# Design review of a nanobody against a DUF3072 domain-containing protein

The target was a DUF3072 domain-containing protein from Aurantimonadaceae, and the sequence used may represent one domain of it. The site combined a helical face, bearing both charged and small side chains, with the loops and short stretch of strand near the N terminus.

Target sequence: MMYSSKFDHPKHGTYAHPQDVLKDDELSESEKQTVLEEWAASLKHILHNDPDAPQVKATKESLDEAIERLAAGRT

Starting binder, a nanobody (VHH) of 119 residues: EVQLVESGGGVVQPGGSLRLSCAASGFTFSNYFMSWVRQAPGKGPEWVSWISRDGEVTFYADSVKGRFTISRDNSKNTLYLQMNSLRPEDTALYYCATDYSYNSDDWSSSQGTLVTVSS

The two are predicted to dock like this:
């Protein structure tokens, strides 16, 4: 099955890369964290059902990195 | 103690509707993404839907999109799944669960609620 590497957020639009969420200045830090976590949750469920989806794995790793970067910036 | 208790399942005919509820206790419900998962007889678990902490962002498996609606009421610590246009292939045990997405504990009710769609 083909999986998109983009995230279509119903309120904030489409993000091509996790770092684009961090750079979206219309989002608060709390909203950025929520968007990244929602994206990561959607990919975790795909990987649970299809663990051999390497493009999804790569995007998930990038999301985890972005979430850590956001948390390290403010605690 | 952390608990998730599902209810609202039953037997309906194809095309019918049901509304499932999941009552949460023992944790701060509004801090968690929530999911509905179902397991049909002889099959592995299938993620059906999930919802953001504030309830404003939702996702659905392709098999239920347009027919099911996930929602939550954080003031009542309750998660819902409105199921419309039910089909026989929707027959399953349905559970609610917390989402993985922020390294929190995943847990679900031990019981679930059974939905049977048959003529």
């Amino acid at each position: 099955m083909m999986y998109s590497s983009k995230f279509d957020h119903p309120k904030h639009g489409t993000y091509a890369h996790p770092q684009d969420v961090l750079k979206d200045d219309e989002l608060s830090e709390s909203e950025k964290q929520t968007v990244l976590e929602e994206w990561a949750a959607s990919l975790k469920h795909i990987l649970h059902n299809d663990p051999d989806a390497p493009q999804v794995k790569a995007t998930k790793e990038s999301l985890d990195e972005a979430i850590e970067r956001l948390a390290a910036g403010r605690t | 103690e952390v608990q998730l208790v599902e209810s609202g399942g039953g037997v309906v005919q194809p095309g019918g509707s049901l509304r499932l509820s999941c009552a949460a206790s023992g944790f701060t419900f509004s801090n968690y993404f929530m999911s509905w998962v179902r397991q049909a007889p002889g099959k592995g678990p299938e993620w059906v839907s999930w919802i953001s902490r504030d309830g404003e962002v939702t996702f659905y498996a392709d098999s239920v999109k347009g027919r099911f609606t996930i929602s939550r009421d954080n003031s009542k610590n309750t998660l819902y799944l409105q199921m419309n246009s039910l089909r026989p292939e929707d027959t399953a045990l349905y559970y609610c669960a917390t989402d993985y997405s922020y390294n929190s504990d995943d847990w679900s009710s031990s019981q679930g609620t059974l939905v049977t769609v048959s003529s």

All structures and binding outcomes here were computed predictions, and none was measured. Residues were numbered sequentially along each chain, without an antibody numbering scheme.

In the starting model, the binder's Trp47 lay against target His45 and His48, and its Trp50 against target Ser42 and His45. Binder Phe33, Ser52 and Tyr102 gathered around target Glu37 and Glu38, while binder Val57 and Phe59 reached target Phe7, His9 and Pro10. Salt bridges joined binder Arg53 to target Glu37 and binder Glu56 to target Lys11. Each round applied a set of edits to the best design so far.

1. With F33A + W50R + R53E, predicted binding weakened relative to the starting design. The edits removed the rings that had rested on target Glu37, Glu38, Ser42 and His45, and turned the binder's salt-bridge partner for Glu37 into another acid. The variant could not be placed reliably on the target, so lost packing and charge repulsion were only plausible explanations. The starting design was kept.

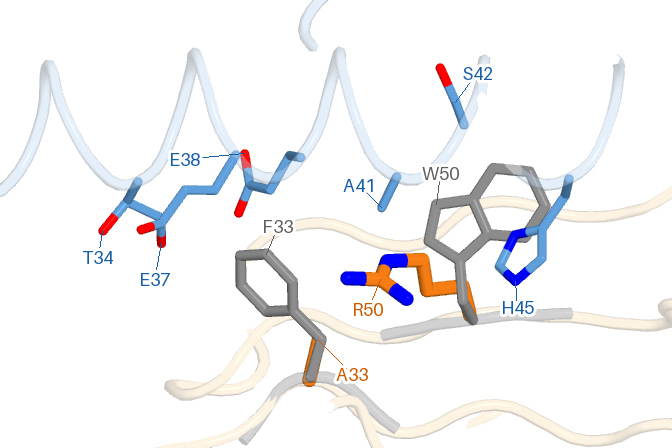
W50R and F33A are laid onto the earlier pose near target Glu37, Glu38, Ser42 and His45, with old side chains in gray, new ones in orange and target residues in blue. Throughout, dashed lines are the polar contacts of just the one model drawn; the description keeps to bonds found in a majority of the models.

2. Applied to the starting binder, S35Q + W50L + F59M was predicted to be detrimental to binding. Binder Ser35 had only grazed target His45, whereas Trp50 had covered target Ser42 and His45, and Phe59 had met target Phe7. No dependable pose emerged. Replacing two flat aromatic surfaces with aliphatic chains may have loosened the fit, though the longer glutamine could also have contributed. None of the edits was retained.

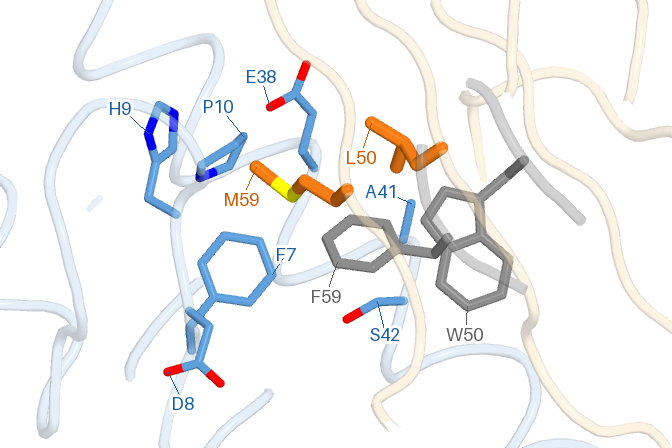
W50L and F59M are shown with target Phe7, His9, Glu38, Ala41 and Ser42.

3. In the model, F59Q + W107F seemed to help binding greatly. Binder Trp107 had made no steady contact, but in a shifted pose the smaller Phe107 settled against target Lys44, His45 and His48. Gln59 still lay against target Phe7. Binder Ser35, Val37 and Trp47 gained packing with target His45, Asn49 and Tyr3, respectively. In exchange, Trp47 left target His48, and both Phe33 and Arg53 lost their hold on target Glu37. A phenyl ring suits histidine rings and the aliphatic stem of lysine, which made Phe107 an appealing explanation, but the two edits were never separated. Both were carried forward.

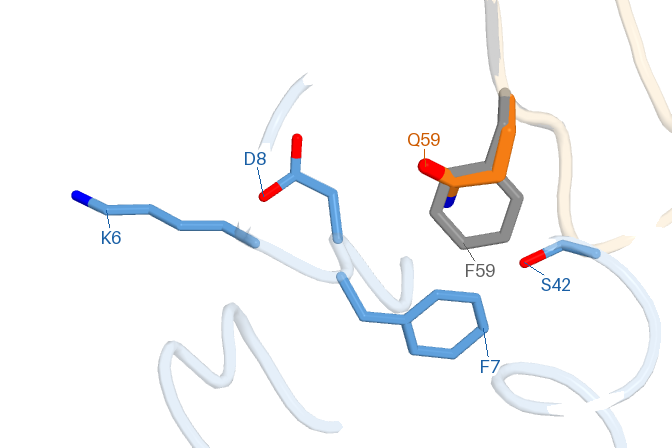
F59Q is shown beside target Lys6, Phe7, Asp8 and Ser42, with the old binder laid onto the new pose.

4. Within the binding region, F33Y + V57A strongly disfavored predicted binding. Binder Phe33 had rested on target Glu38 and Ala41, and Val57 had spanned target Phe7, His9 and Pro10. The edits added a hydroxyl at the first patch and trimmed nonpolar surface from the second. Either could have disturbed the fit, but without a trustworthy pose the cause stayed open. The round 3 design remained the best so far.

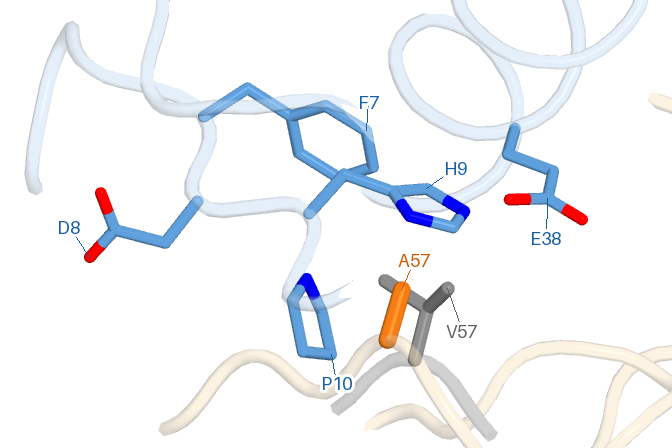
V57A is shown with target Phe7, Asp8, His9, Pro10 and Glu38.

5. For S35Y + W50F, the prediction was weaker binding than with the best design so far. Binder Ser35 had hydrogen-bonded to target His45, whereas the bulky Tyr35 bonded to the backbone of target Ala41 and leaned on Lys44. Binder Phe50 kept target Ala41 and Ser42 but lacked the tryptophan's reach to Glu38 and His45. The pose moved, giving binder Phe33 and Trp47 new contacts while separating Val37 from target Asn49 and Trp47 from target Tyr3 and Ile46. Poorer enclosure of His45 was a reasonable reading, and the edits were dropped.

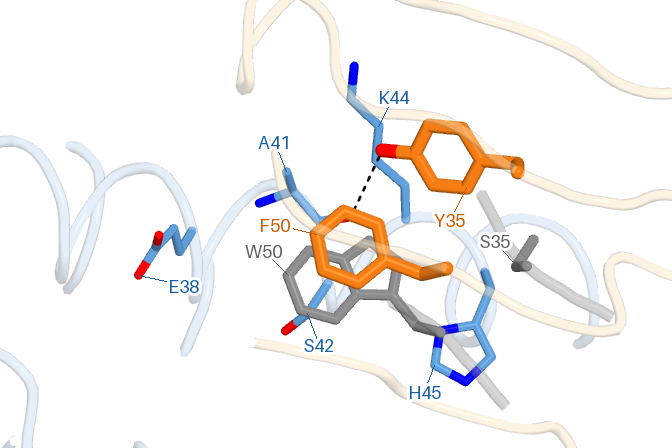
W50F and S35Y are shown among target Glu38, Ala41, Ser42, Lys44 and His45.

6. Applied to the round 3 design, F33Y + S52A + V57A was predicted to benefit binding. Binder Tyr33 touched only target Ala41, Ala57 kept only target His9, and Ala52 lay against target Glu38 as the serine had. Elsewhere, binder Trp47, Trp50 and Asp62 gained contact with target Asn49, Phe7 and Met2, respectively. This variant differed from round 4 only by S52A, so that edit accounted for the reversal in this background. Removing the hydroxyl may have let the neighbouring residues seat better, although the unchanged contact at position 52 did not show how. All three edits were carried forward.

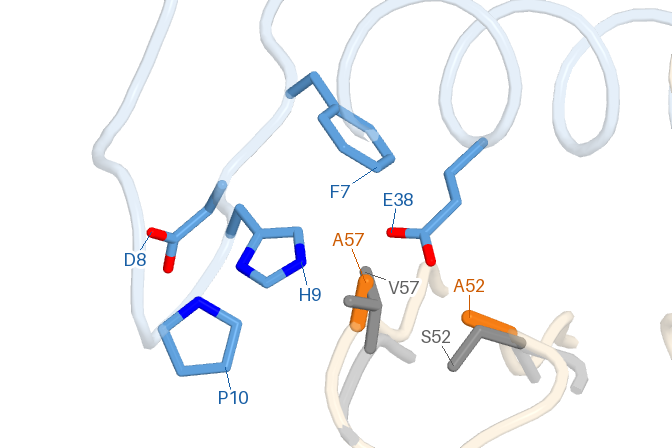
V57A and S52A are shown with target Phe7, His9, Pro10 and Glu38.

7. N31D + Y33F + Y100K appeared to help modelled binding. Restoring binder Phe33 recovered packing on target Glu38 alongside Ala41, and binder Asp99 gained packing against target Lys44. Binder positions 31 and 100 had no steady contact before or after, so any effect of their new charges was presumably indirect. The return to phenylalanine offered the most direct explanation, but it was not tested alone. This variant became the best design so far.

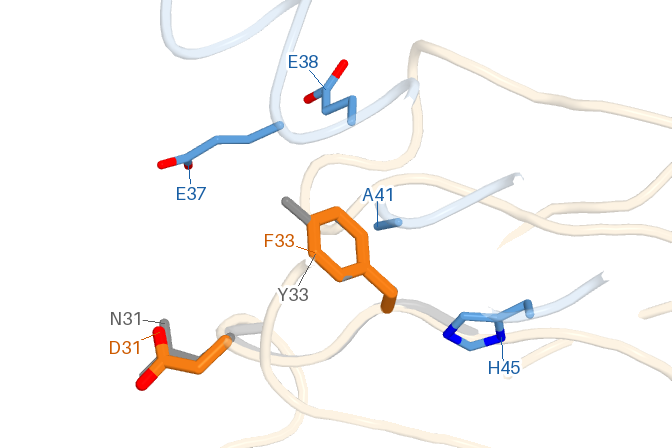
Y33F and N31D are shown with target Glu37, Glu38, Ala41 and His45.

8. At the interface, F33Y + A52L + S101R was computed to disfavor binding strongly. Binder Phe33 and Ala52 had both adjoined target Glu38, and Ser101 had made a backbone hydrogen bond to target Lys44. The variant had no reliable pose. Leucine may have crowded the space that alanine fitted, and arginine brought positive charge close to the lysine. Tyr33 had been accommodated in round 6, but beside the small Ala52. The round 7 design was kept.

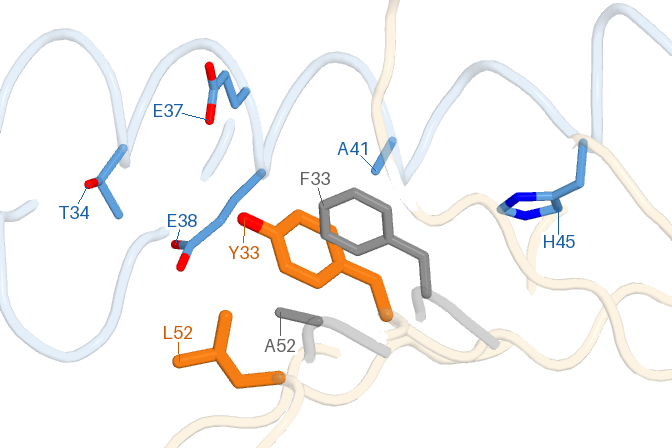
F33Y and A52L are shown near target Thr34, Glu37, Glu38 and Ala41.

9. With W50Q + S104I + F107D, predicted binding fell far below that of the best design so far. Binder Trp50 had stretched across target Phe7, Glu38, Ala41, Ser42 and His45, while Phe107 had covered target Lys44, His45 and His48. Small polar replacements could hardly supply the same surface, and isoleucine lacked the hydroxyl of Ser104, a hydrogen-bond partner of target Lys44. No credible complex was obtained to distinguish these likely losses, and the edits were discarded.

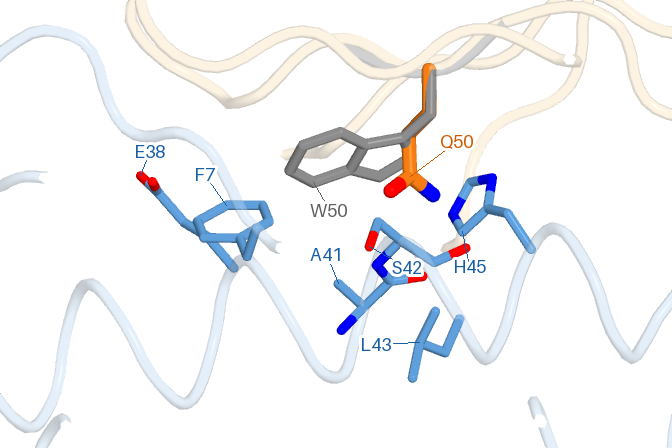
W50Q is laid onto the earlier pose among target Phe7, Glu38, Ala41, Ser42 and His45.

10. In this binder, W50Y + E56Y + F107Q was predicted to be highly detrimental to binding. The edits shrank the central ring at position 50, removed the acid that had paired with target Lys11, and put an amide where Phe107 had met the target helix. The variant's placement was too uncertain to read contacts from. Keeping an aromatic residue at position 50 was evidently insufficient alongside the other changes, and the round 7 design stood.

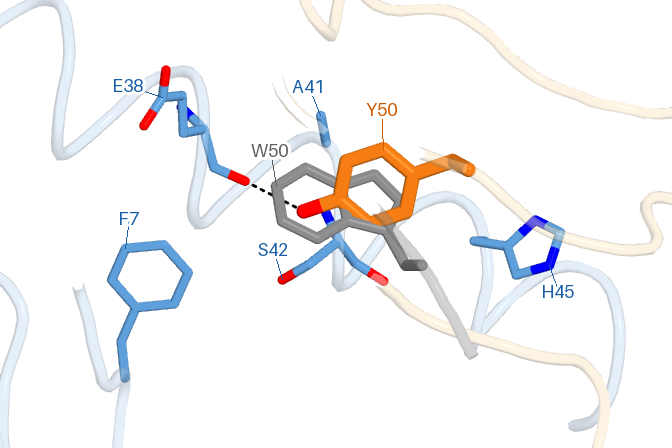
W50Y is shown with target Phe7, Glu38, Ala41, Ser42 and His45.

11. As modelled, F33Y + Y102V seemed to hurt binding. Binder Tyr33 kept the phenylalanine's contacts with target Glu38 and Ala41. Binder Tyr102, however, had lain across target Glu37, Ala40, Ala41 and Ile67, and Val102 merely brushed target Lys44. Binder Ser104 also lost a hydrogen bond to that lysine, while binder Glu46 picked up target Met1. The contacts pointed to valine being too short to cover the tyrosine's patch. Neither edit was kept.

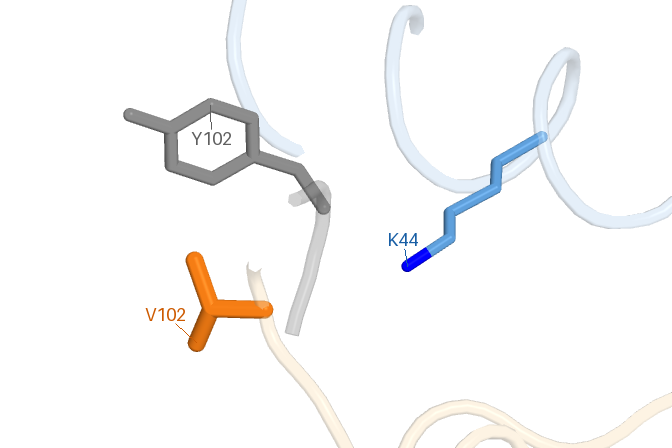
Y102V is shown near target Lys44, with the old binder laid onto the new pose.

12. F29L + E56D + A57V, in and around the binding region, strongly disfavored predicted binding. Binder Glu56 had formed a salt bridge with target Lys11, but the shorter Asp56 lost it and sat near the like-charged target Glu38. Val57 regained target Phe7 and Pro10, yet binder Trp50 lost Phe7, and binder Gln59 and Asp62 lost hydrogen bonds to the backbone of target Lys6 and Met2. Position 29 made no steady contact either way. Since valine at 57 had been tolerated earlier, the shortened acid was the leading suspect, though not an isolated one. The edits were set aside.

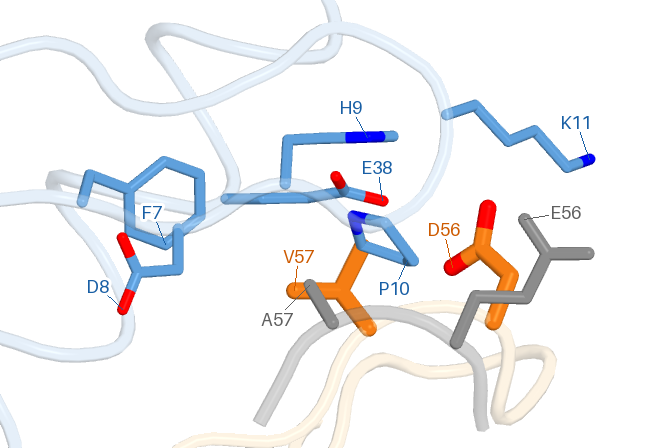
A57V and E56D are shown with target Phe7, His9, Pro10, Lys11 and Glu38.

13. For A52Y + D99G + Y102H, the prediction was much weaker binding than with the best design so far. Binder Ala52 had fitted against target Glu38, Asp99 had formed a salt bridge with target Lys44, and Tyr102 had reached the patch around target Ala40 and Ile67. No pose could be trusted afterward. Crowding at 52, loss of the charge at 99 and a smaller, more polar ring at 102 were all possible causes. Nothing was carried forward.

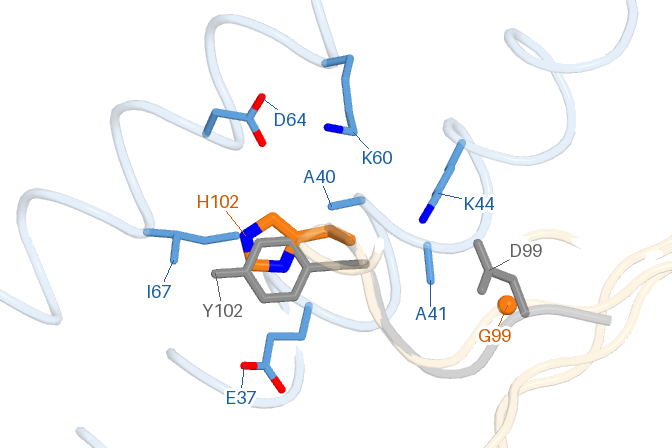
Y102H and D99G are shown with target Glu37, Ala40, Ala41, Lys44 and Ile67.

14. Applied to the round 7 design, F33R + A52T was predicted to be very harmful to binding. Both original binder residues had contacted target Glu38, with Phe33 also covering target Ala41. Arginine might in principle have paired with the glutamate, but no convincing bound arrangement appeared. The result suggested that close packing mattered more here than an opposite charge, although the branched threonine could equally have spoiled the fit. The edits were not adopted.

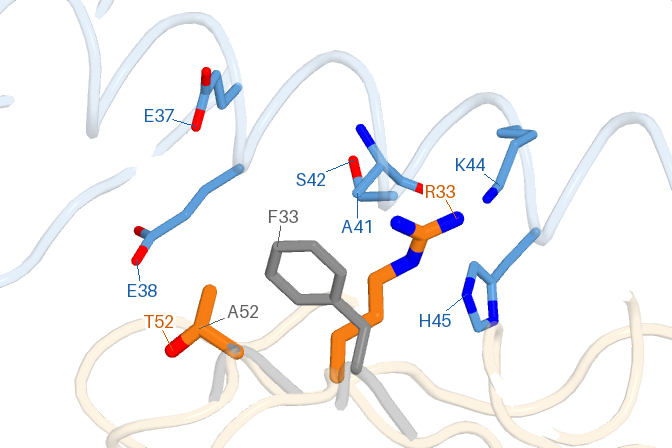
F33R and A52T are laid onto the earlier pose near target Glu37, Glu38, Ala41 and Ser42.

15. Q59M + Y102D appeared to hurt computed binding. Binder Met59 touched target Phe7 and Ser42 but gave up the glutamine's hydrogen bond to the backbone of target Lys6. Asp102 made a backbone hydrogen bond to target Lys44 and left the tyrosine's patch, whose nonpolar residues and glutamate probably suited an acid poorly. Binder Ser104 lost a hydrogen bond to Lys44, and a restored salt bridge from binder Arg53 to target Glu37 did not make up the difference. The round 7 design stayed.

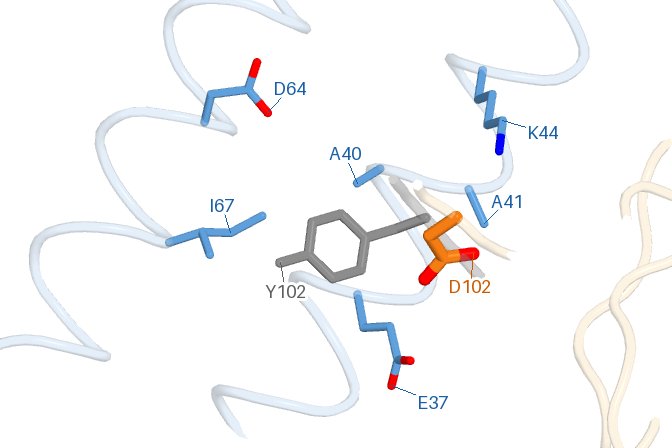
Y102D is shown with target Glu37, Ala40, Ala41, Lys44, Asp64 and Ile67.

16. Within the binder's third hypervariable loop, S101T + Y102L disfavored predicted binding. Both new residues only skimmed target Lys44, so the backbone hydrogen bond of Ser101 and the broad packing of Tyr102 were gone. Again binder Ser104 lost a hydrogen bond to the lysine while Arg53 regained target Glu37. Together with round 11, this suggested that hydrophobicity alone could not replace the tyrosine's long, flat side chain. These edits were also dropped.

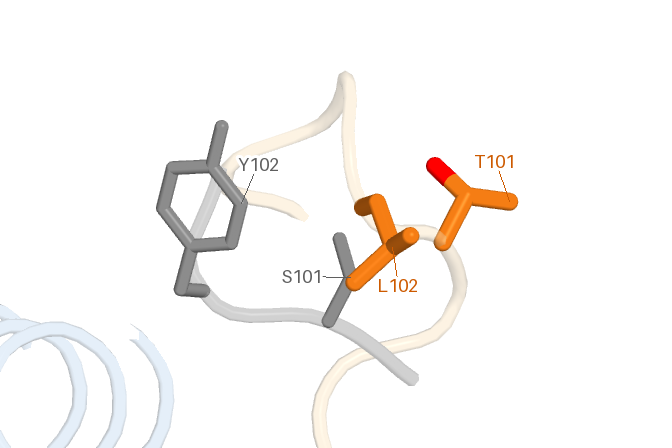
Y102L and S101T are shown with the old binder laid onto the new pose and no target residue close enough to be drawn.

17. With S35D + T98S + F107P, predicted binding weakened sharply relative to the best design so far. All three binder positions had bordered target His45: Ser35 through a hydrogen bond and packing, Thr98 through a glancing touch, and Phe107 through a ring that also met target Lys44 and His48. The variant found no dependable placement. Proline removed that ring and may have distorted the backbone, while aspartate may have put a charge in a confined space. The edits were rejected.

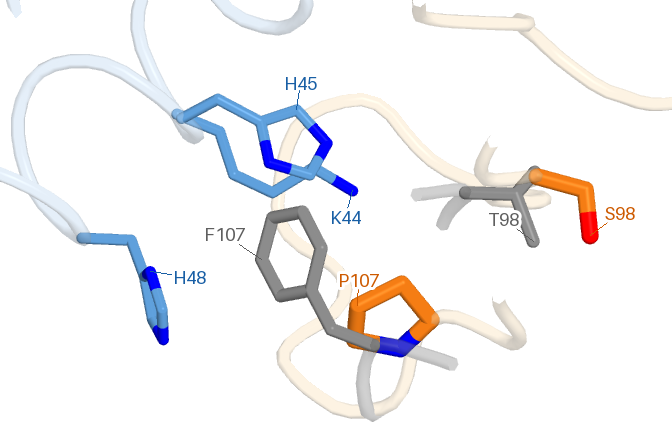
F107P and T98S are shown with target Lys44, His45 and His48.

The best design overall came from round 7 and carried N31D + S52A + V57A + F59Q + Y100K + W107F, position 33 having returned to phenylalanine. It was predicted to bind far better than the start, and its interface was modelled with confidence.

Final sequence: EVQLVESGGGVVQPGGSLRLSCAASGFTFSDYFMSWVRQAPGKGPEWVSWIARDGEATQYADSVKGRFTISRDNSKNTLYLQMNSLRPEDTALYYCATDKSYNSDDFSSSQGTLVTVSS

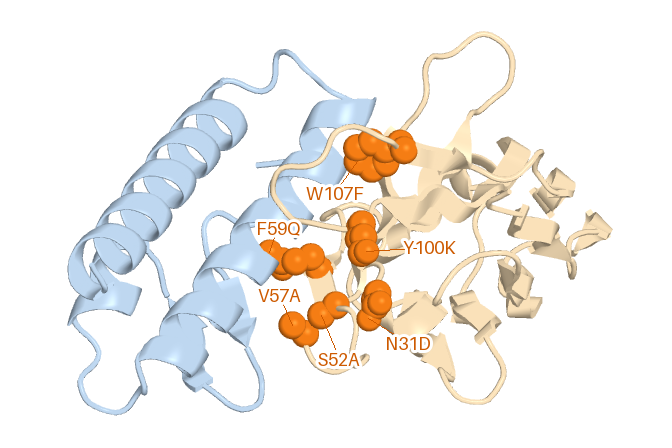
The whole final complex is shown with the target in pale blue, the binder in pale orange and the side chains that differ from the start as orange spheres.

Taken together, the predictions favored a binder that covered the target's helical face with aromatic side chains. Binder Trp47, Trp50 and Phe107 surrounded target His45, with the small Ser35 supplying a hydrogen bond. Binder Phe33 covered target Glu38 and Ala41, and Tyr102 extended to target Ala40 and Ile67. Among these rings, binder position 52 did best as alanine, the only retained edit isolated by a matched pair of variants.

Around that core, the predictions favored well-placed polar partners: binder Asp99, Ser101 and Ser104 for target Lys44, a full-length glutamate at 56 for target Lys11, and Gln59 and Asp62 for the target's N-terminal backbone. The salt bridge from binder Arg53 appeared dispensable, and binder Asp54 remained near target Glu38 as an untested like-charge pairing. The predictions went against variants that replaced Trp50, Tyr102 or Phe107, enlarged positions 35 or 52 beyond serine, put arginine at 33, or changed the acids at 56 and 99. Because those edits came in combinations, the evidence against each one was indirect.